Mutations in a nanobody designed against an alphaproteobacterial single-stranded DNA-binding protein

Target, the single-stranded DNA-binding protein: MNNVNLAGRVAKDPETRGAVTTLIVATDRVKLRDGKTYVDDATGYTAKETEFHKVTCFNGLGKAGASRKKGDVVAITGRLHYSSWEDRDGVTRYGCEIIADKIDFF

Starting binder, a nanobody (VHH): EVQLVESGGGLVQPGGSLRLSCAASGFTFDDYLMSWVRQAPGKGLEWIGRIFDEWYIKYNPSLKSLVTISRDNSKNTLYLQMNSLRAEDTATYYCARADLLDFEMDYWGQGTTVTVSS

The site spans target strands bearing Arg9, Ile24, Thr50, Phe52 and Lys54, and loops bearing Ala11, Lys12, Ala42, Thr43, Tyr45 and Lys70. The nanobody's CDR1 meets Lys12 and Lys70, CDR2 reaches from Ala11 to the Ala42 loop, and two CDR3 leucines cover Ile24 and Phe52. Both chains start with a phenylalanine at position 52. Numbering is sequential along each chain and follows no antibody scheme.

All structures and outcomes here are computed predictions, untested by experiment. Each round mutates the template, meaning the best design so far, and is judged against it.

Round 1 changes binder phenylalanine 52 to serine and tyrosine 56 to histidine, which seems to hurt predicted binding badly. In the template, both CDR2 rings lie against target Phe52, with the first also touching Ala11 and the second Thr50. The mutant cannot be placed reliably on the target. Lost aromatic packing is a plausible cause, though this round does not separate the two mutations.

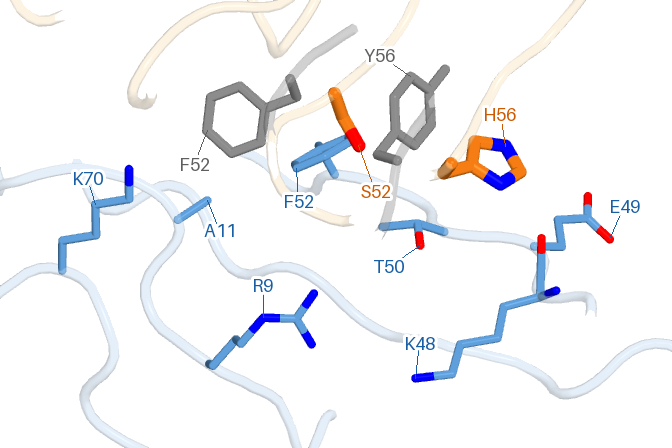
Binder phenylalanine 52 to serine and tyrosine 56 to histidine near target Ala11, Thr50 and Phe52, with old side chains gray, new ones orange and target residues blue. Each close-up shows one of several predicted models, with close polar atoms joined by dashes; some don't hold up in repeat predictions, and the text doesn't count them.

Round 2, aspartate 30 to tyrosine in CDR1, has essentially no effect on modelled binding. The backbone hydrogen bond to target Lys70 persists, while the salt bridge to that lysine gives way to ring packing. One contact may compensate for the other, and the template is kept.

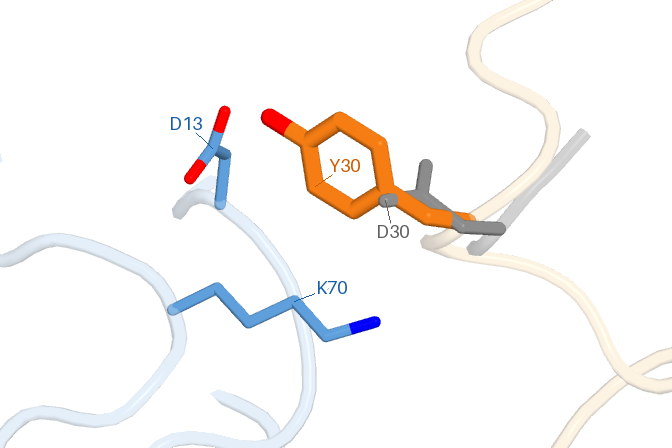
Binder aspartate 30 to tyrosine, with target Asp13 and Lys70.

Once leucine 101 is changed to aspartate in round 3, the predicted interaction is severely undermined. This CDR3 leucine rests on target Ile24, Phe52 and Lys54, whereas the mutant has no dependable bound arrangement. Burying a carboxylate against this largely nonpolar patch probably costs more than the lysine could repay.

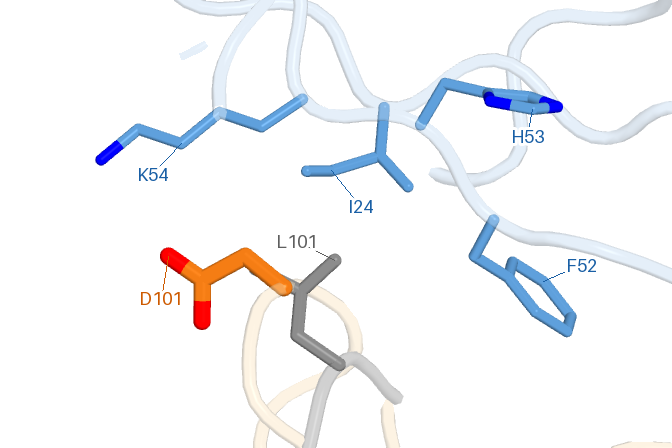
Binder leucine 101 to aspartate, with target Ile24, Phe52 and Lys54.

In round 4, combining aspartate 30 to tyrosine with tyrosine 56 to histidine makes computed binding weaker. Binder Tyr30 behaves as before. His56 touches and hydrogen-bonds to target Thr50 but does not reach target Phe52. Elsewhere, binder Asp53 loses its salt bridge to Arg9, Ile57 its contact with Ala42, and Leu100 its contact with Ile24. Since Tyr30 alone is neutral, the smaller, more polar ring at 56 is the likely cause.

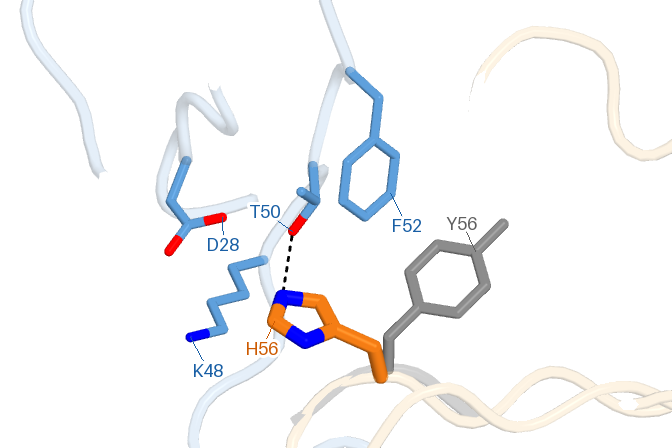
Binder tyrosine 56 to histidine, with target Lys48, Thr50 and Phe52.

For aspartate 30 to tryptophan with tyrosine 59 to serine, in round 5, predicted binding is steady. Trp30 keeps the backbone hydrogen bond to target Lys70 and trades the salt bridge for packing. In CDR2, Ser59 gives up the tyrosine's contact with target Ala42. Both positions appear tolerant, unless opposing effects cancel, and neither mutation is retained.

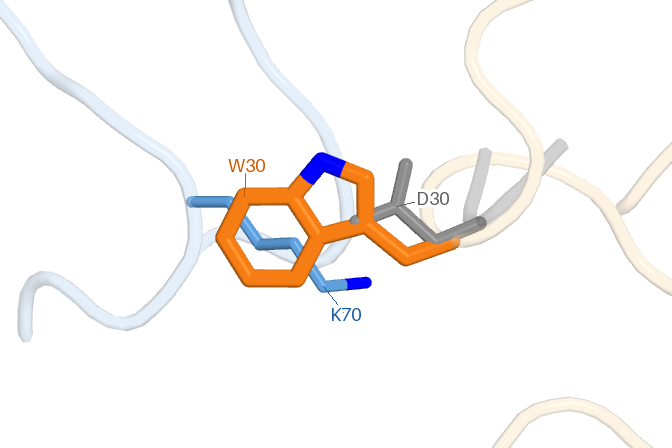
Binder aspartate 30 to tryptophan, with target Lys70.

Round 6, lysine 58 to asparagine in CDR2, seems to hurt modelled binding greatly. Binder Lys58 sits near target Lys31, so removing its charge might be expected to relieve repulsion, yet no reliable complex emerges. The contacts do not explain this result.

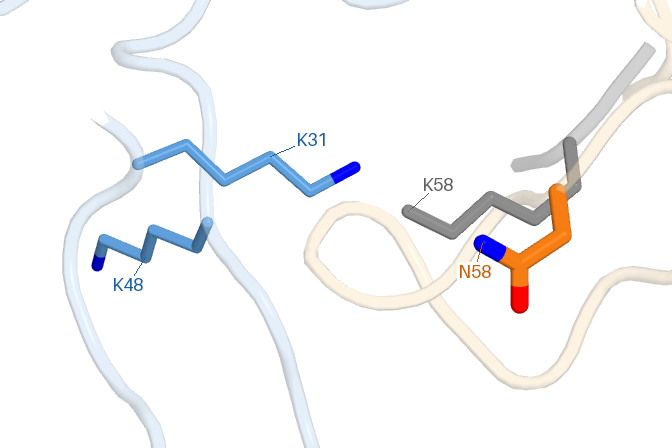
Binder lysine 58 to asparagine, with target Lys31 and Lys48.

Round 7, leucine 100 to aspartate, is predicted to be highly unfavorable. This CDR3 leucine nestles against target Lys12, Ile24 and Phe52, and with aspartate the nanobody's placement becomes uncertain. As at 101, a short, charged side chain is probably a poor substitute for a hydrophobic one.

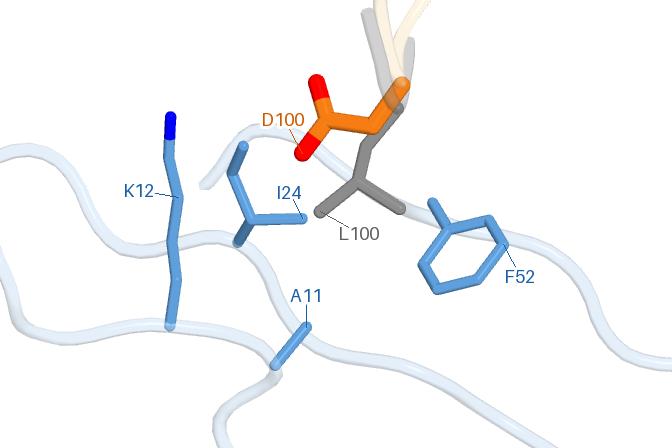
Binder leucine 100 to aspartate, laid onto the template's pose, with target Lys12, Ile24 and Phe52.

Once binder phenylalanine 52 is changed to tyrosine in round 8, the computed interaction is strengthened. The ring still lies against target Ala11 and Phe52, and the residue now hydrogen-bonds to the Ala11 backbone. Binder Asp31 also gains a hydrogen bond to the backbone of target Asp13. The hydroxyl seems to add a polar anchor without sacrificing packing. This design becomes the template.

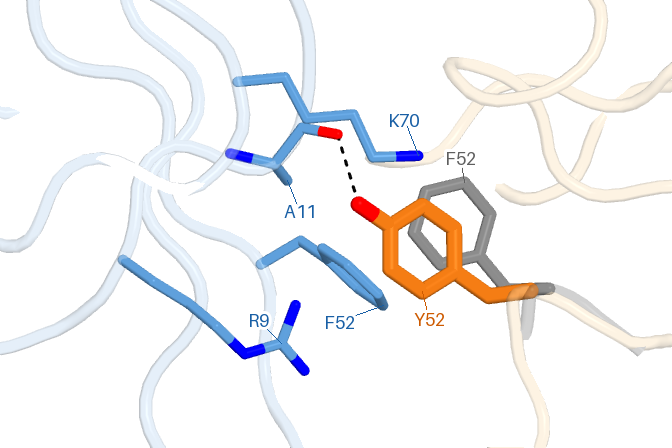
Binder phenylalanine 52 to tyrosine, with target Arg9, Ala11, Phe52 and Lys70.

In round 9, leucine 33 to phenylalanine makes predicted binding stronger. The CDR1 leucine has no consistent target contact, whereas the larger ring reaches target Phe52, presumably extending the hydrophobic cluster around it. Phe33 joins Tyr52 in the template.

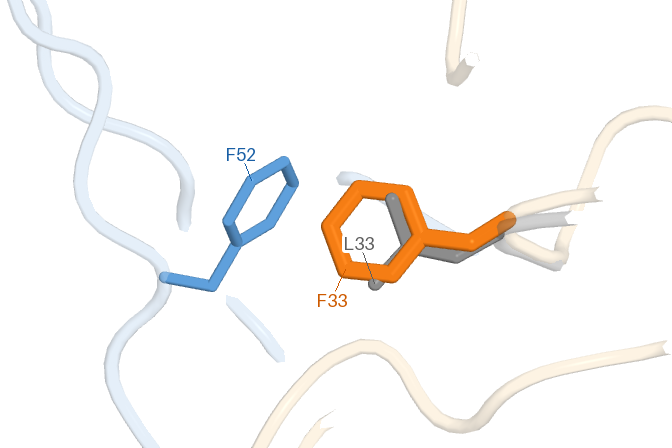
Binder leucine 33 to phenylalanine, with target Phe52.

For binder tyrosine 52 to serine, in round 10, expected binding is far lower. The tyrosine hydrogen-bonds to the backbone of target Ala11 and touches target Phe52, while the serine variant finds no convincing fit. Serine also has a hydroxyl, but apparently needs a ring's reach and surface to serve here. This mutation alone could account for round 1.

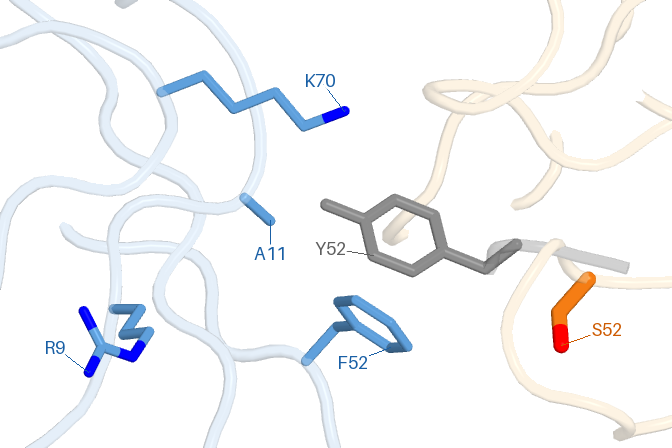
Binder tyrosine 52 to serine, with target Arg9, Ala11, Phe52 and Lys70.

Round 11, tyrosine 32 to lysine in CDR1, seems to hurt predicted binding. The tyrosine only grazes target Lys12, but its replacement brings a second positive charge close to it. The hydrogen bond from binder Asp31 to target Asp13 also disappears. Repulsion is a reasonable explanation, suggesting that even a marginal contact can constrain charge.

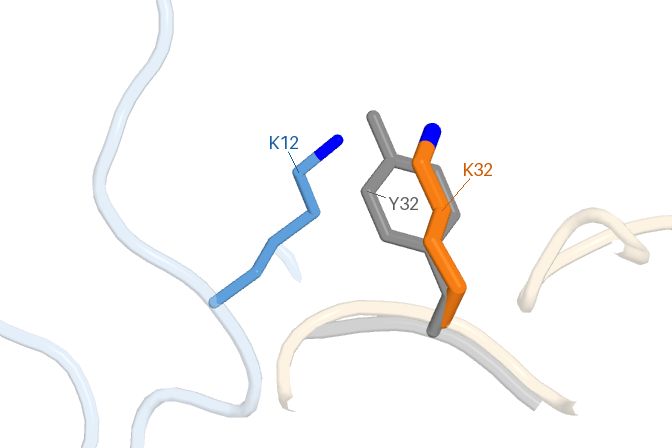
Binder tyrosine 32 to lysine, with target Lys12.

Round 12 pairs aspartate 31 to glycine with tyrosine 59 to arginine, and the computed effect is favorable. Binder Asp31 touches target Lys12, forms a salt bridge with Lys70 and hydrogen-bonds to the Asp13 backbone, but also lies near that residue's negative charge. Gly31 merely brushes target Ala11 and Lys12, while Arg59 keeps the tyrosine's contact with Ala42. Binder Tyr52 gains a hydrogen bond to target Lys70, and binder Asp30 and Ile57 gain packing against Lys70 and Ala42, respectively. Relief of repulsion may contribute, but neither mutation is tested alone. Both enter the template.

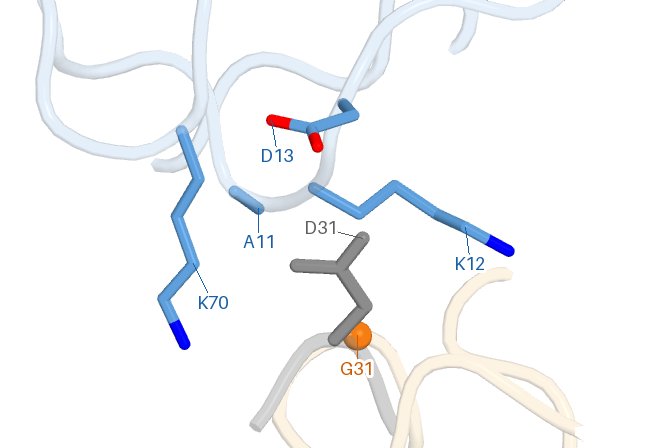
Binder aspartate 31 to glycine, with target Ala11, Lys12, Asp13 and Lys70.

Once leucine 100 is changed to threonine in round 13, the modelled interaction is sharply undermined. Threonine still touches target Ile24 and Phe52 but loses Lys12, and binder Tyr52 now rests against target Lys70 without a hydrogen bond. Together with round 7, this suggests that position 100 needs leucine's length and nonpolar bulk, and that being uncharged is not enough.

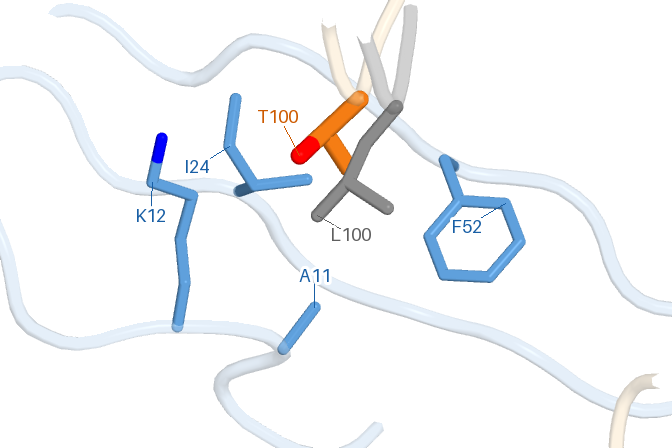
Binder leucine 100 to threonine, with target Lys12, Ile24 and Phe52.

In round 14, binder tyrosine 52 to valine makes predicted binding much weaker. The tyrosine contacts target Ala11 and Phe52 and hydrogen-bonds to both the Ala11 backbone and Lys70. The valine variant yields no trustworthy complex. Because phenylalanine is tolerated while serine and valine are not, the aromatic ring appears to matter more than hydrophobicity alone.

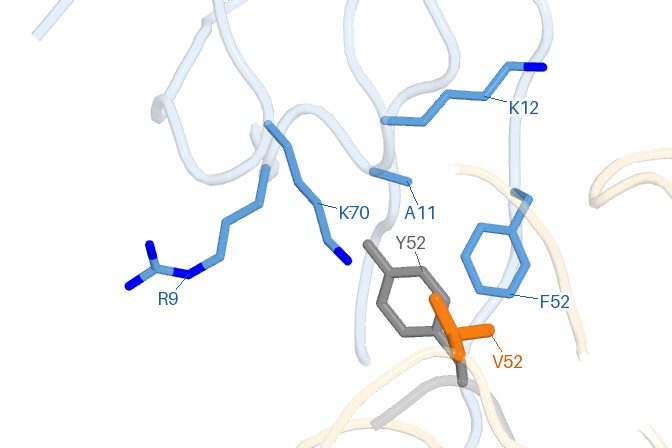
Binder tyrosine 52 to valine, with target Ala11, Phe52 and Lys70.

For glycine 31 to histidine, in round 15, computed binding holds steady. Where glycine makes only glancing contact, histidine lies against target Lys12 and Asp13 and hydrogen-bonds to the Asp13 backbone. However, binder Tyr52 loses its hydrogen bond to Lys70, and binder Trp55 its contact with Lys48. Gains and losses may balance, and the template keeps Gly31.

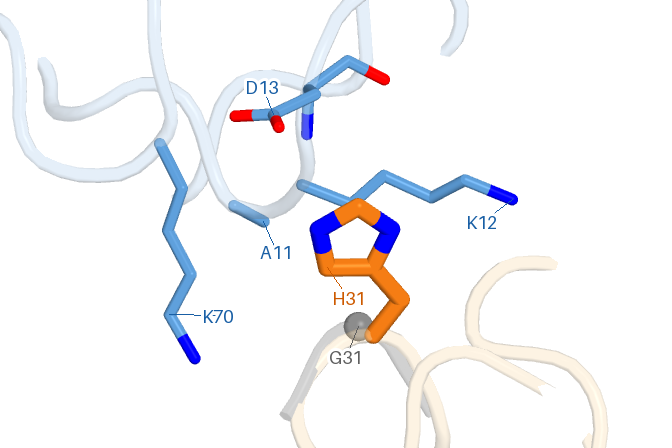
Binder glycine 31 to histidine, with target Lys12, Asp13 and Lys70.

Round 16, isoleucine 57 to arginine in CDR2, seems to hurt modelled binding. Both side chains contact target Ala42 and Thr43. Binder Lys64 gains a salt bridge to target Asp41, while binder Tyr52 loses its hydrogen bond to Lys70. That loss is tolerated in round 15, so the contacts give no clear explanation. A compact nonpolar side chain may simply suit this loop better.

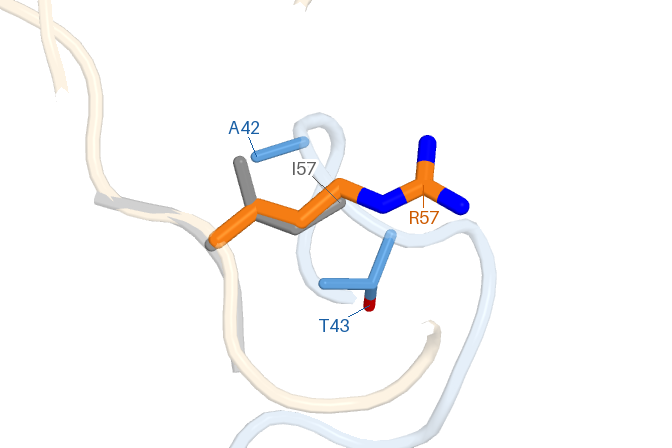
Binder isoleucine 57 to arginine, with target Ala42 and Thr43.

The best design is the one from round 12, carrying Gly31, Phe33, Tyr52 and Arg59. It is predicted to bind far better than the starting nanobody, and its interface is modelled with confidence.

Final sequence: EVQLVESGGGLVQPGGSLRLSCAASGFTFDGYFMSWVRQAPGKGLEWIGRIYDEWYIKRNPSLKSLVTISRDNSKNTLYLQMNSLRAEDTATYYCARADLLDFEMDYWGQGTTVTVSS

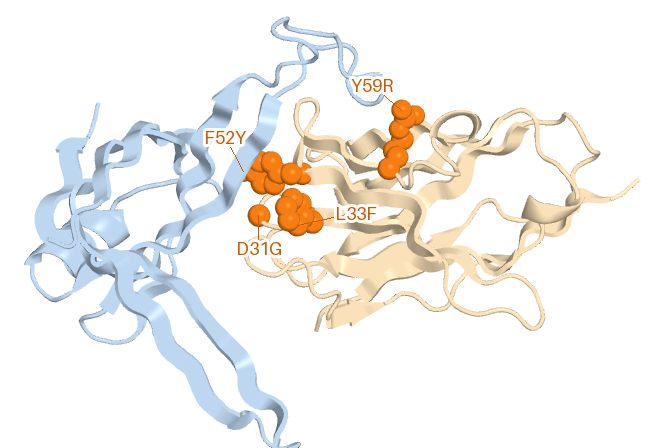
The final complex, with the target pale blue, the binder pale orange and side chains that differ from the start as orange spheres.

The predictions favor a binder that surrounds target Phe52 and Ile24 with large aromatic and aliphatic side chains: phenylalanine at 33, tyrosine at 52 and probably 56, and leucine at 100 and 101. Tyrosine is preferred at 52, apparently because it combines packing with a hydrogen bond to the target backbone. Isoleucine is favored over arginine at 57, and lysine over asparagine at 58, the latter for unclear reasons. Around this core, binder Asp53 and Glu104 form salt bridges with target Arg9 and Arg93, and binder Glu54 and Trp55 engage target Tyr45, although these four positions are untested. Binder positions 30, 31 and 59 accept more variety, with Gly31 and Arg59 favored as a pair over the original residues. The predictions argue against small side chains at 52, short polar or acidic replacements for the CDR3 leucines, and a positive charge at 32 beside target Lys12.